# Mutating a minibinder against a Thermoflavifilum histidine phosphatase

The target, from a Thermoflavifilum protein of the histidine phosphatase superfamily (branch 1): MKGSSLSILCGVCLMMVACKRTPENSLTKIYLIPHAEAYPAFNGSLTWYGRLRAGDLRRWLQDSGVQRIYFNPFARCEHTADSLRAAKNIDTAYFRWDDSGTSLMQSIATHRDYGKHLLVIALPEEIPGILRALGVHQAPAQFPDTAFDQGFIIQIDHGSTSAVATRYGRPPLLPDTIRVPANYTE

The starting design, an 89-residue minibinder: MTKKQKEALIKKLVEYLKKYFTKEELDSVFESDLSDDEKADKLGKLLEKKKIKSQYAYIIAYYLINLDENPDFYMPKIKEYYNKLKKLD

A model of the two together, with the target as the first chain:
Amino acid sequence: MKGSSLSILCGVCLMMVACKRTPENSLTKIYLIPHAEAYPAFNGSLTWYGRLRAGDLRRWLQDSGVQRIYFNPFARCEHTADSLRAAKNIDTAYFRWDDSGTSLMQSIATHRDYGKHLLVIALPEEIPGILRALGVHQAPAQFPDTAFDQGFIIQIDHGSTSAVATRYGRPPLLPDTIRVPANYTE
Amino acid sequence: MTKKQKEALIKKLVEYLKKYFTKEELDSVFESDLSDDEKADKLGKLLEKKKIKSQYAYIIAYYLINLDENPDFYMPKIKEYYNKLKKLD
Repeated sequence: MKGSSLSILCGVCLMMVACKRTPENSLTKIYLIPHAEAYPAFNGSLTWYGRLRAGDLRRWLQDSGVQRIYFNPFARCEHTADSLRAAKNIDTAYFRWDDSGTSLMQSIATHRDYGKHLLVIALPEEIPGILRALGVHQAPAQFPDTAFDQGFIIQIDHGSTSAVATRYGRPPLLPDTIRVPANYTE
Repeated sequence: MTKKQKEALIKKLVEYLKKYFTKEELDSVFESDLSDDEKADKLGKLLEKKKIKSQYAYIIAYYLINLDENPDFYMPKIKEYYNKLKKLD
């Protein structure tokens, strides 16, 4: 577990005083998380523990004013949002998997979602690129694929980005302890 | 989905579940006082015990537990995964 460098980034994620007072609609707030616990198949959906985590996500964000949920088209990413979407009528959008975060940035621009509160659910390997594309210069080189309860709260104000690491919900269930049904198939 | 379409799909899903579970097993989940999370955990254990092969069956089972929270959200998803499940048969 290499959480210490993320903790340092969170503790030093500067709320630069150089930011001018901005109208609320000019401040973009992004909750960036990995998908919840999932079966190991290529397009496997959430385990039961992952479904409970989807409920934790709803309890965390249902009153946070999320206006659009972005996910890539893998079942585990989309299904992580199921409980929040069932509780709130929140629009969604897809972005393509890439190493650079470019697809997400293009999708946000297409939907004119700057100045809004957004939720982004990504594969763990996408998270460093997304952080860099959003302007987080001290983004970690890797995001652990077992960090199901971790994420970032990112604020973008007139091109100035800050990010704070966060945790939500129940402790992660490691892959070695996930019950996989015998003969599981996609 | 229309009301008639929803009812027809639910009927097909109940008949599908009866292929794997007794009435007593289904009642122990769906007719219990358990929370939705506890129902999901119990149903997941039952699915594992029955050695259900398809993730689509697991997805449908979870959506059925939560169906009453928002039928308009869950029913189209259930239909999607039921169609995928049929293709595996």

The target site has a helical part, with aromatic W48, hydrophobic L52, several arginines and the acids E78 and D82, and a loop part that includes Y39, N43 to T47 and the tail from R179 to E186. Binder helix 3 lies against target W48 and L52. Helix 4 and the loop before it meet the tail, and helices 4 and 5 cover the target's E78 to A86 stretch.

All structures and effects on binding here are computed predictions, not laboratory measurements. Each design is made from the best so far, called the template, and compared with it. Residues belong to the binder unless assigned to the target.

## Design 1: K53G + K77E

Swapping in K53G + K77E is predicted to leave a much weaker binder. In the template, loop residue K53 rests against target N183 and forms backbone hydrogen bonds with target T185, while K77 in helix 5 makes salt bridges with target E78 and D82. The mutant cannot be placed reliably. Glycine may loosen the loop and glutamate may repel the acids, but their effects are not separated here. The starting design remains the template.

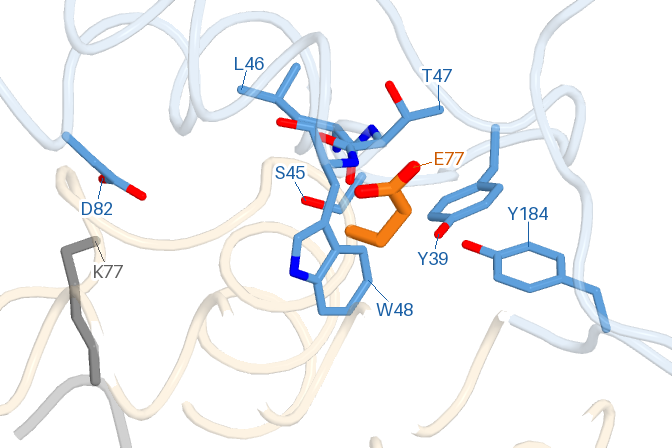
K77E laid onto the earlier pose, with the old side chain gray, the new one orange and target residues, including W48, D82 and Y184, blue. Here and below, any dashes link polar atoms that lie close in one sampled model; the text follows the consensus of the predictions, so the two can differ.

## Design 2: E48N + Y58S

In silico, E48N + Y58S looks like a severe downgrade. E48 in helix 3 has no consistent partner in the template, whereas Y58 in helix 4 lies against target P181. No dependable binding mode emerges for the mutant. Losing the ring could matter, as could losing the charge. Both mutations are dropped.

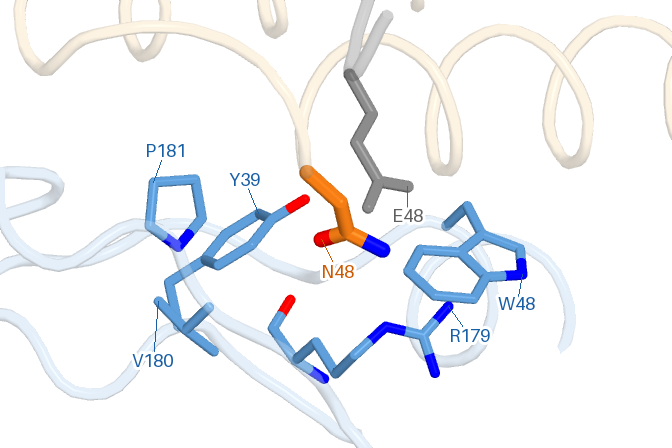
E48N with target Y39, W48, R179 and P181.

## Design 3: D41E

After D41E, the binder shows a large predicted gain in affinity. Aspartate at this helix 3 position only grazes target W48, but glutamate packs against it. Elsewhere, K45 also meets that tryptophan, and D37 gains a salt bridge with target R59. The extra methylene probably supplies the reach to cover the broad indole ring while keeping the charge. This design becomes the template.

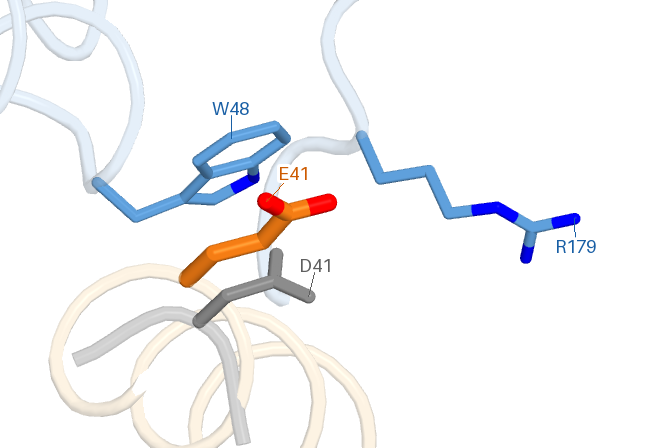
D41E with target W48 and R179.

## Design 4: E48D

E48D is expected to lower affinity. In the new template, E48 hydrogen-bonds to target Y39 and leans on target R179. Aspartate bonds to target Y39 and W48 but gives up the arginine contact. An added hydrogen bond need not improve an interface, and the longer side chain may simply fit better. E48 stays.

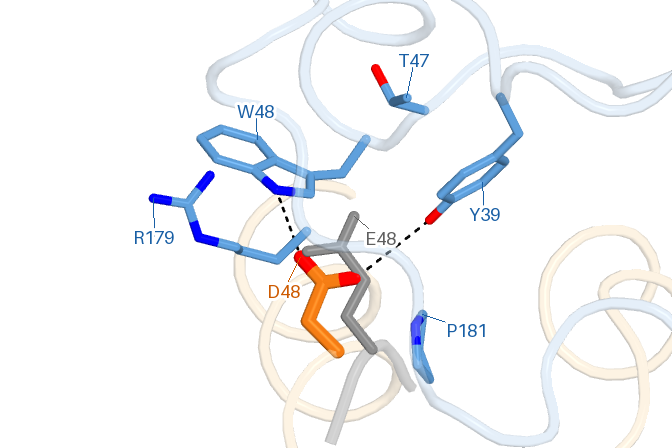
E48D with target Y39, W48 and R179.

## Design 5: F73A

The computed verdict on F73A is a large loss. F73 in helix 5 spreads across target D82, R85 and A86, and the alanine mutant finds no convincing position on the target. A methyl group probably cannot replace a ring that covers neighboring turns of a helix. F73 is kept.

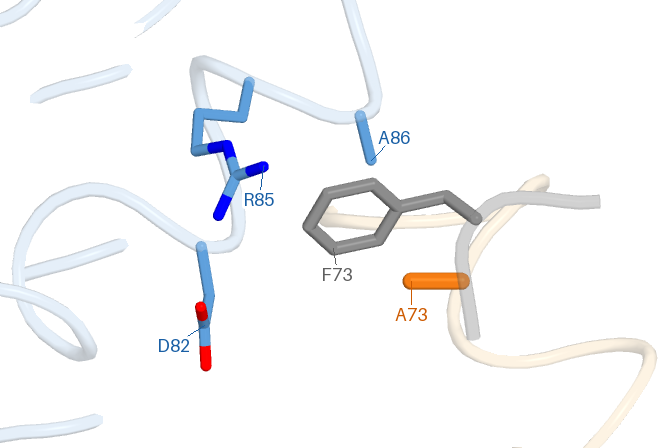
F73A with target D82, R85 and A86.

## Design 6: Q55L

Swapping in Q55L is predicted to weaken binding greatly. Q55 in helix 4 hydrogen-bonds to target Y184 and to the target backbone at N43, S45 and T185, linking two loop regions. Leucine packs against target Y39 and Y184 but retains none of these bonds, and a new bond from Y63 to target R51 does not compensate. The site seems to need an amide that can donate and accept hydrogen bonds, so Q55 stays.

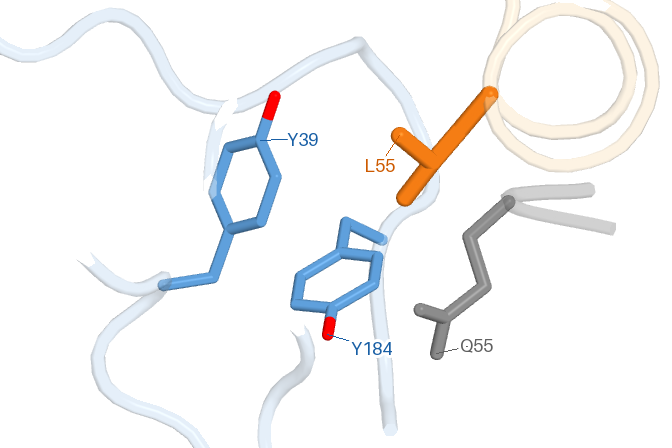
Q55L with target Y39 and Y184, the old binder laid onto the new pose.

## Design 7: I59V

In silico, I59V looks like a wash. I59 in helix 4 sits against target S45 and H79. Valine, one carbon smaller, only brushes target R51, while Y62 gains a hydrogen bond to target S83. The changes may offset each other, or the isoleucine contacts may contribute little. The template keeps I59.

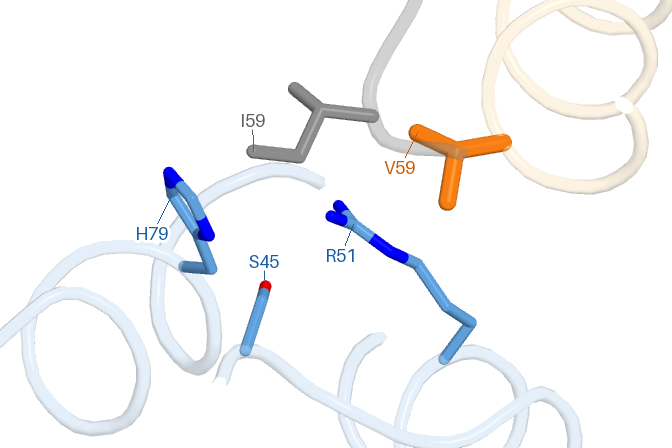
I59V with target S45, R51 and H79.

## Design 8: Y63T

After Y63T, modelled affinity falls steeply. Y63 in helix 4 both packs against target D82 and hydrogen-bonds to it. Threonine also has a hydroxyl but is presumably too short, and it makes no lasting contact. The binder shifts: E41 moves from target W48 to target L52, and D37 trades its salt bridge with target R170 for one with target R58. Y63 may therefore help position the whole binder, and it is retained.

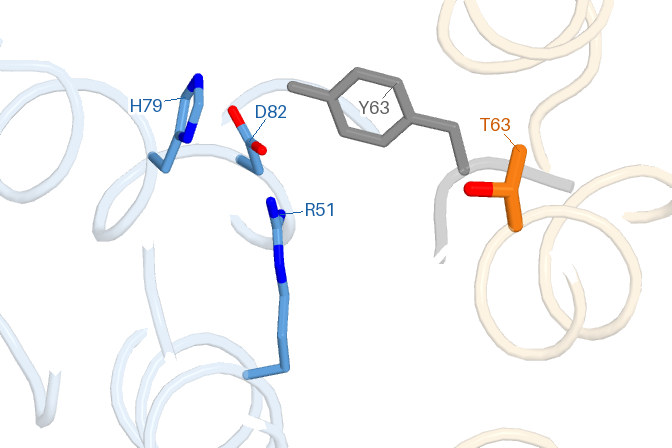
Y63T with target R51, H79 and D82.

## Design 9: N70F

N70F is expected to lower affinity sharply. N70, in the loop between helices 4 and 5, touches target A86 and hydrogen-bonds to its backbone. Phenylalanine finds no stable partner, and the binder moves. A bulky ring without hydrogen-bonding groups is probably a poor match for exposed backbone. The template is unchanged.

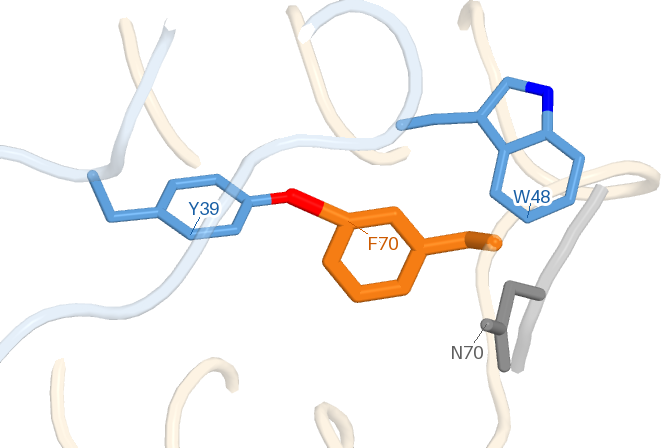
N70F with target Y39 and W48, the old binder laid onto the new pose.

## Design 10: A40I + E41I

For A40I + E41I, the computed verdict is a large loss. In the template, A40 lightly contacts target W48 and L52, and E41 rests on the same tryptophan. The mutant has no reliable docked arrangement. Although the patch is hydrophobic, two branched side chains may crowd it, or the lost charge may matter. Neither mutation can be blamed alone, and neither is kept.

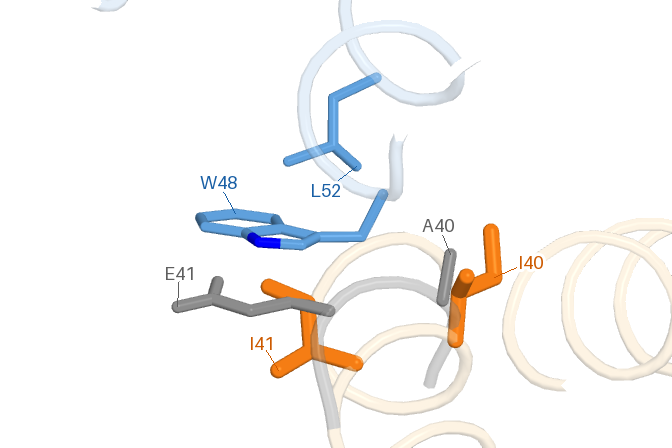
A40I + E41I with target W48 and L52.

## Design 11: K77E

Swapping in K77E alone is predicted to leave a far weaker binder. K77 forms a salt bridge with target E78 in this template, though it also lies near the positive target R85. With glutamate, the complex cannot be modelled with confidence. The nearby target acids, E78 and D82, apparently count for more than the arginine. This mutation could also account for the loss in design 1. K77 stays.

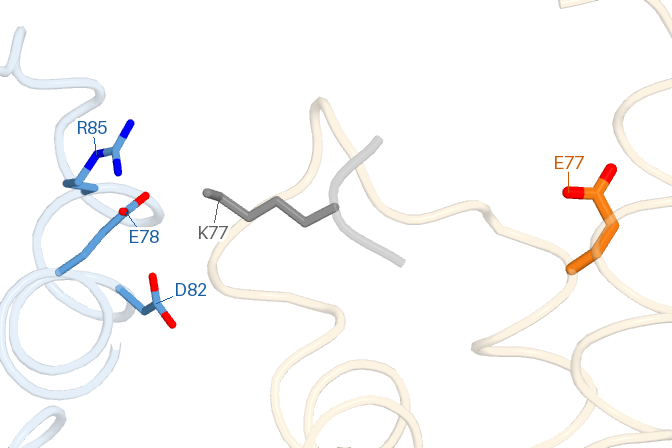
K77E laid onto the earlier pose, with target E78, D82 and R85.

## Design 12: I52V + S54N

In silico, I52V + S54N looks like an upgrade. Both loop positions only skim the target's tail. Position 52 moves from target N183 and Y184 to target P181, while position 54 stays near target T185 and leaves target E186. These faint contacts do not explain the gain, and neither mutation is tested alone. Both join D41E in the template.

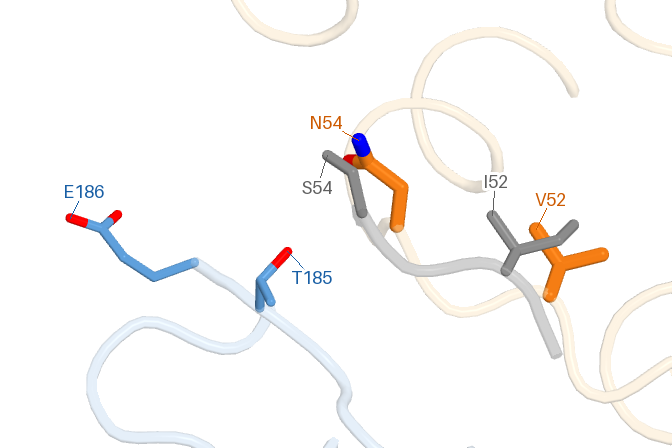
I52V + S54N with target T185 and E186.

## Design 13: E48D + Y58F

After E48D + Y58F, the binder shows a large predicted loss in affinity. Position 48 switches its hydrogen bond from target Y39 to target W48. The ring at 58, now without its hydroxyl, leaves target Y39 and Y184 for target W48 and R51. K53 and Q55 also lose their bonds to the target backbone at T185 and N43, respectively, suggesting that the pair disturbs the hold on the loops. Both mutations are discarded.

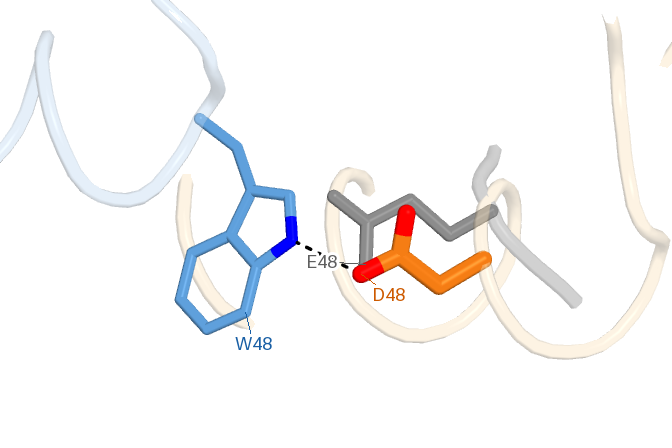
E48D with target W48, the old binder laid onto the new pose.

## Design 14: E48D + K53Y

E48D + K53Y is expected to lower affinity greatly. D48 again bonds to target W48 in place of target Y39. Y53 lies against target P181 and Y184, and its backbone pairs with target N183 instead of target T185. The salt bridge from D37 to target R170 disappears, as does the bond from Q55 to target N43. The new aromatic packing may come at the price of a misaligned tail. The template stands.

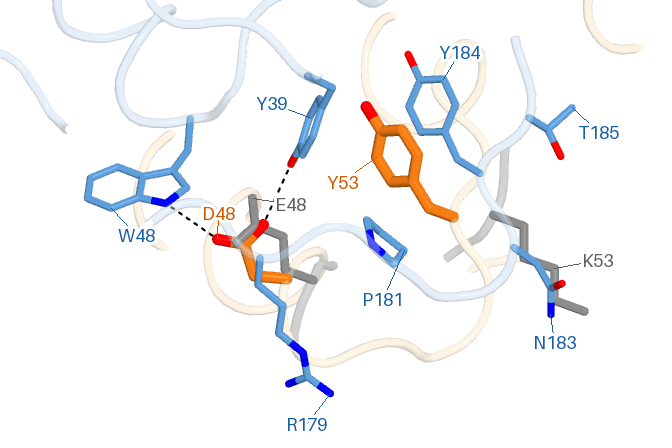
E48D + K53Y with target Y39, W48, P181, N183, Y184 and T185.

## Design 15: E48L

The computed verdict on E48L is a large loss. Leucine cannot hydrogen-bond to target Y39 and makes only glancing contact with target W48 and R179. K53 leaves target N183, and Q55 loses its bonds to target N43 and T185. The polar link from E48 may thus help organize the neighboring loop contacts. E48 is retained.

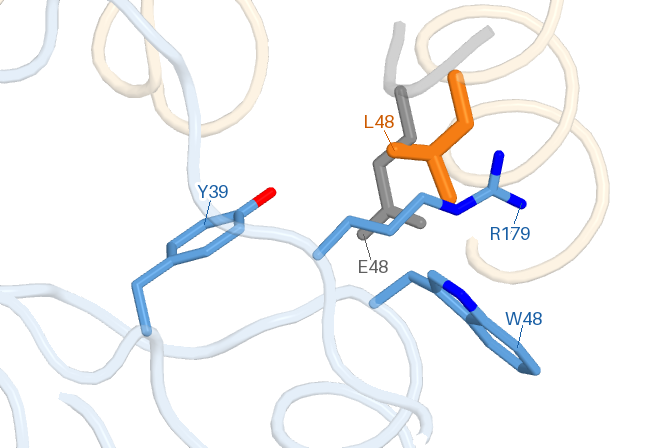
E48L with target Y39, W48 and R179.

## Design 16: E41D + N83E

Swapping in E41D + N83E is predicted to give a much weaker binder. Aspartate at 41 hardly reaches target W48, K45 loses that ring too, and the bonds from E48 to target Y39 and from K53 to target T185 vanish. Position 83 in helix 5 has no consistent target contact before or after. Design 3 points to the shortening at 41 as the likelier cause, although N83E may contribute. Neither is carried forward.

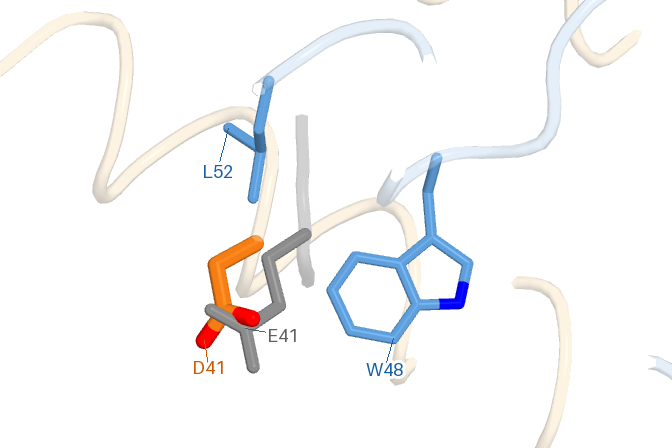
E41D with target W48 and L52.

## Design 17: E48D

In silico, E48D alone looks like a downgrade on this template too. Its hydrogen bond moves from target Y39 to target W48, against which it now also packs, and D37 loses target L52 and R170. The shorter acid may draw helix 3 into a less favorable position. The predicted loss is smaller than in designs 13 and 14, suggesting that Y58F and K53Y add costs of their own, at least alongside D48. The template is unchanged.

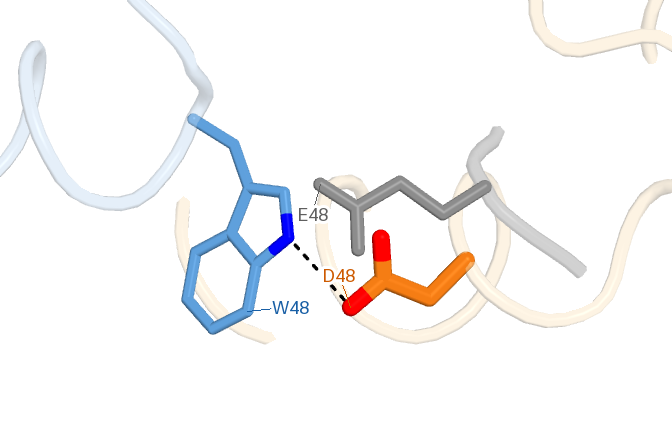
E48D with target W48, the old binder laid onto the new pose.

## The final design: D41E + I52V + S54N

Design 12 is the best overall. It is predicted to bind far better than the starting design, and its interface is modelled with confidence.

Its sequence: MTKKQKEALIKKLVEYLKKYFTKEELDSVFESDLSDDEKAEKLGKLLEKKKVKNQYAYIIAYYLINLDENPDFYMPKIKEYYNKLKKLD

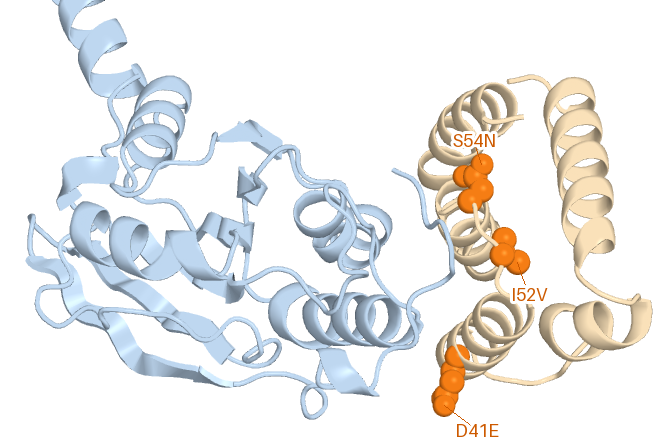
The whole final complex, with the target pale blue, the binder pale orange and the side chains that differ from the start as orange spheres.

## What this target wants from a binder

On helix 3, the predictions favor long acidic side chains at two positions: E41 to cover target W48 alongside K45, and E48 to hydrogen-bond to target Y39. D37 adds salt bridges with target R59 and R170.

At the target's loops and tail, they favor the hydrogen-bonding amide of Q55. The best model also keeps K53 paired with the backbone of target T185 and Y58 against target Y39 and Y184. V52 and N54 are favored as a pair.

Along the target's E78 to A86 stretch, they favor aromatic rings at 63 and 73, a small polar residue at 70 and a positive charge at 77. Position 59 accepts isoleucine or valine.

The predictions argue against shortening either glutamate, trimming the aromatic rings, reversing the charge at 77, or putting hydrophobic side chains in place of the hydrogen-bonding ones at 48, 55 and 70.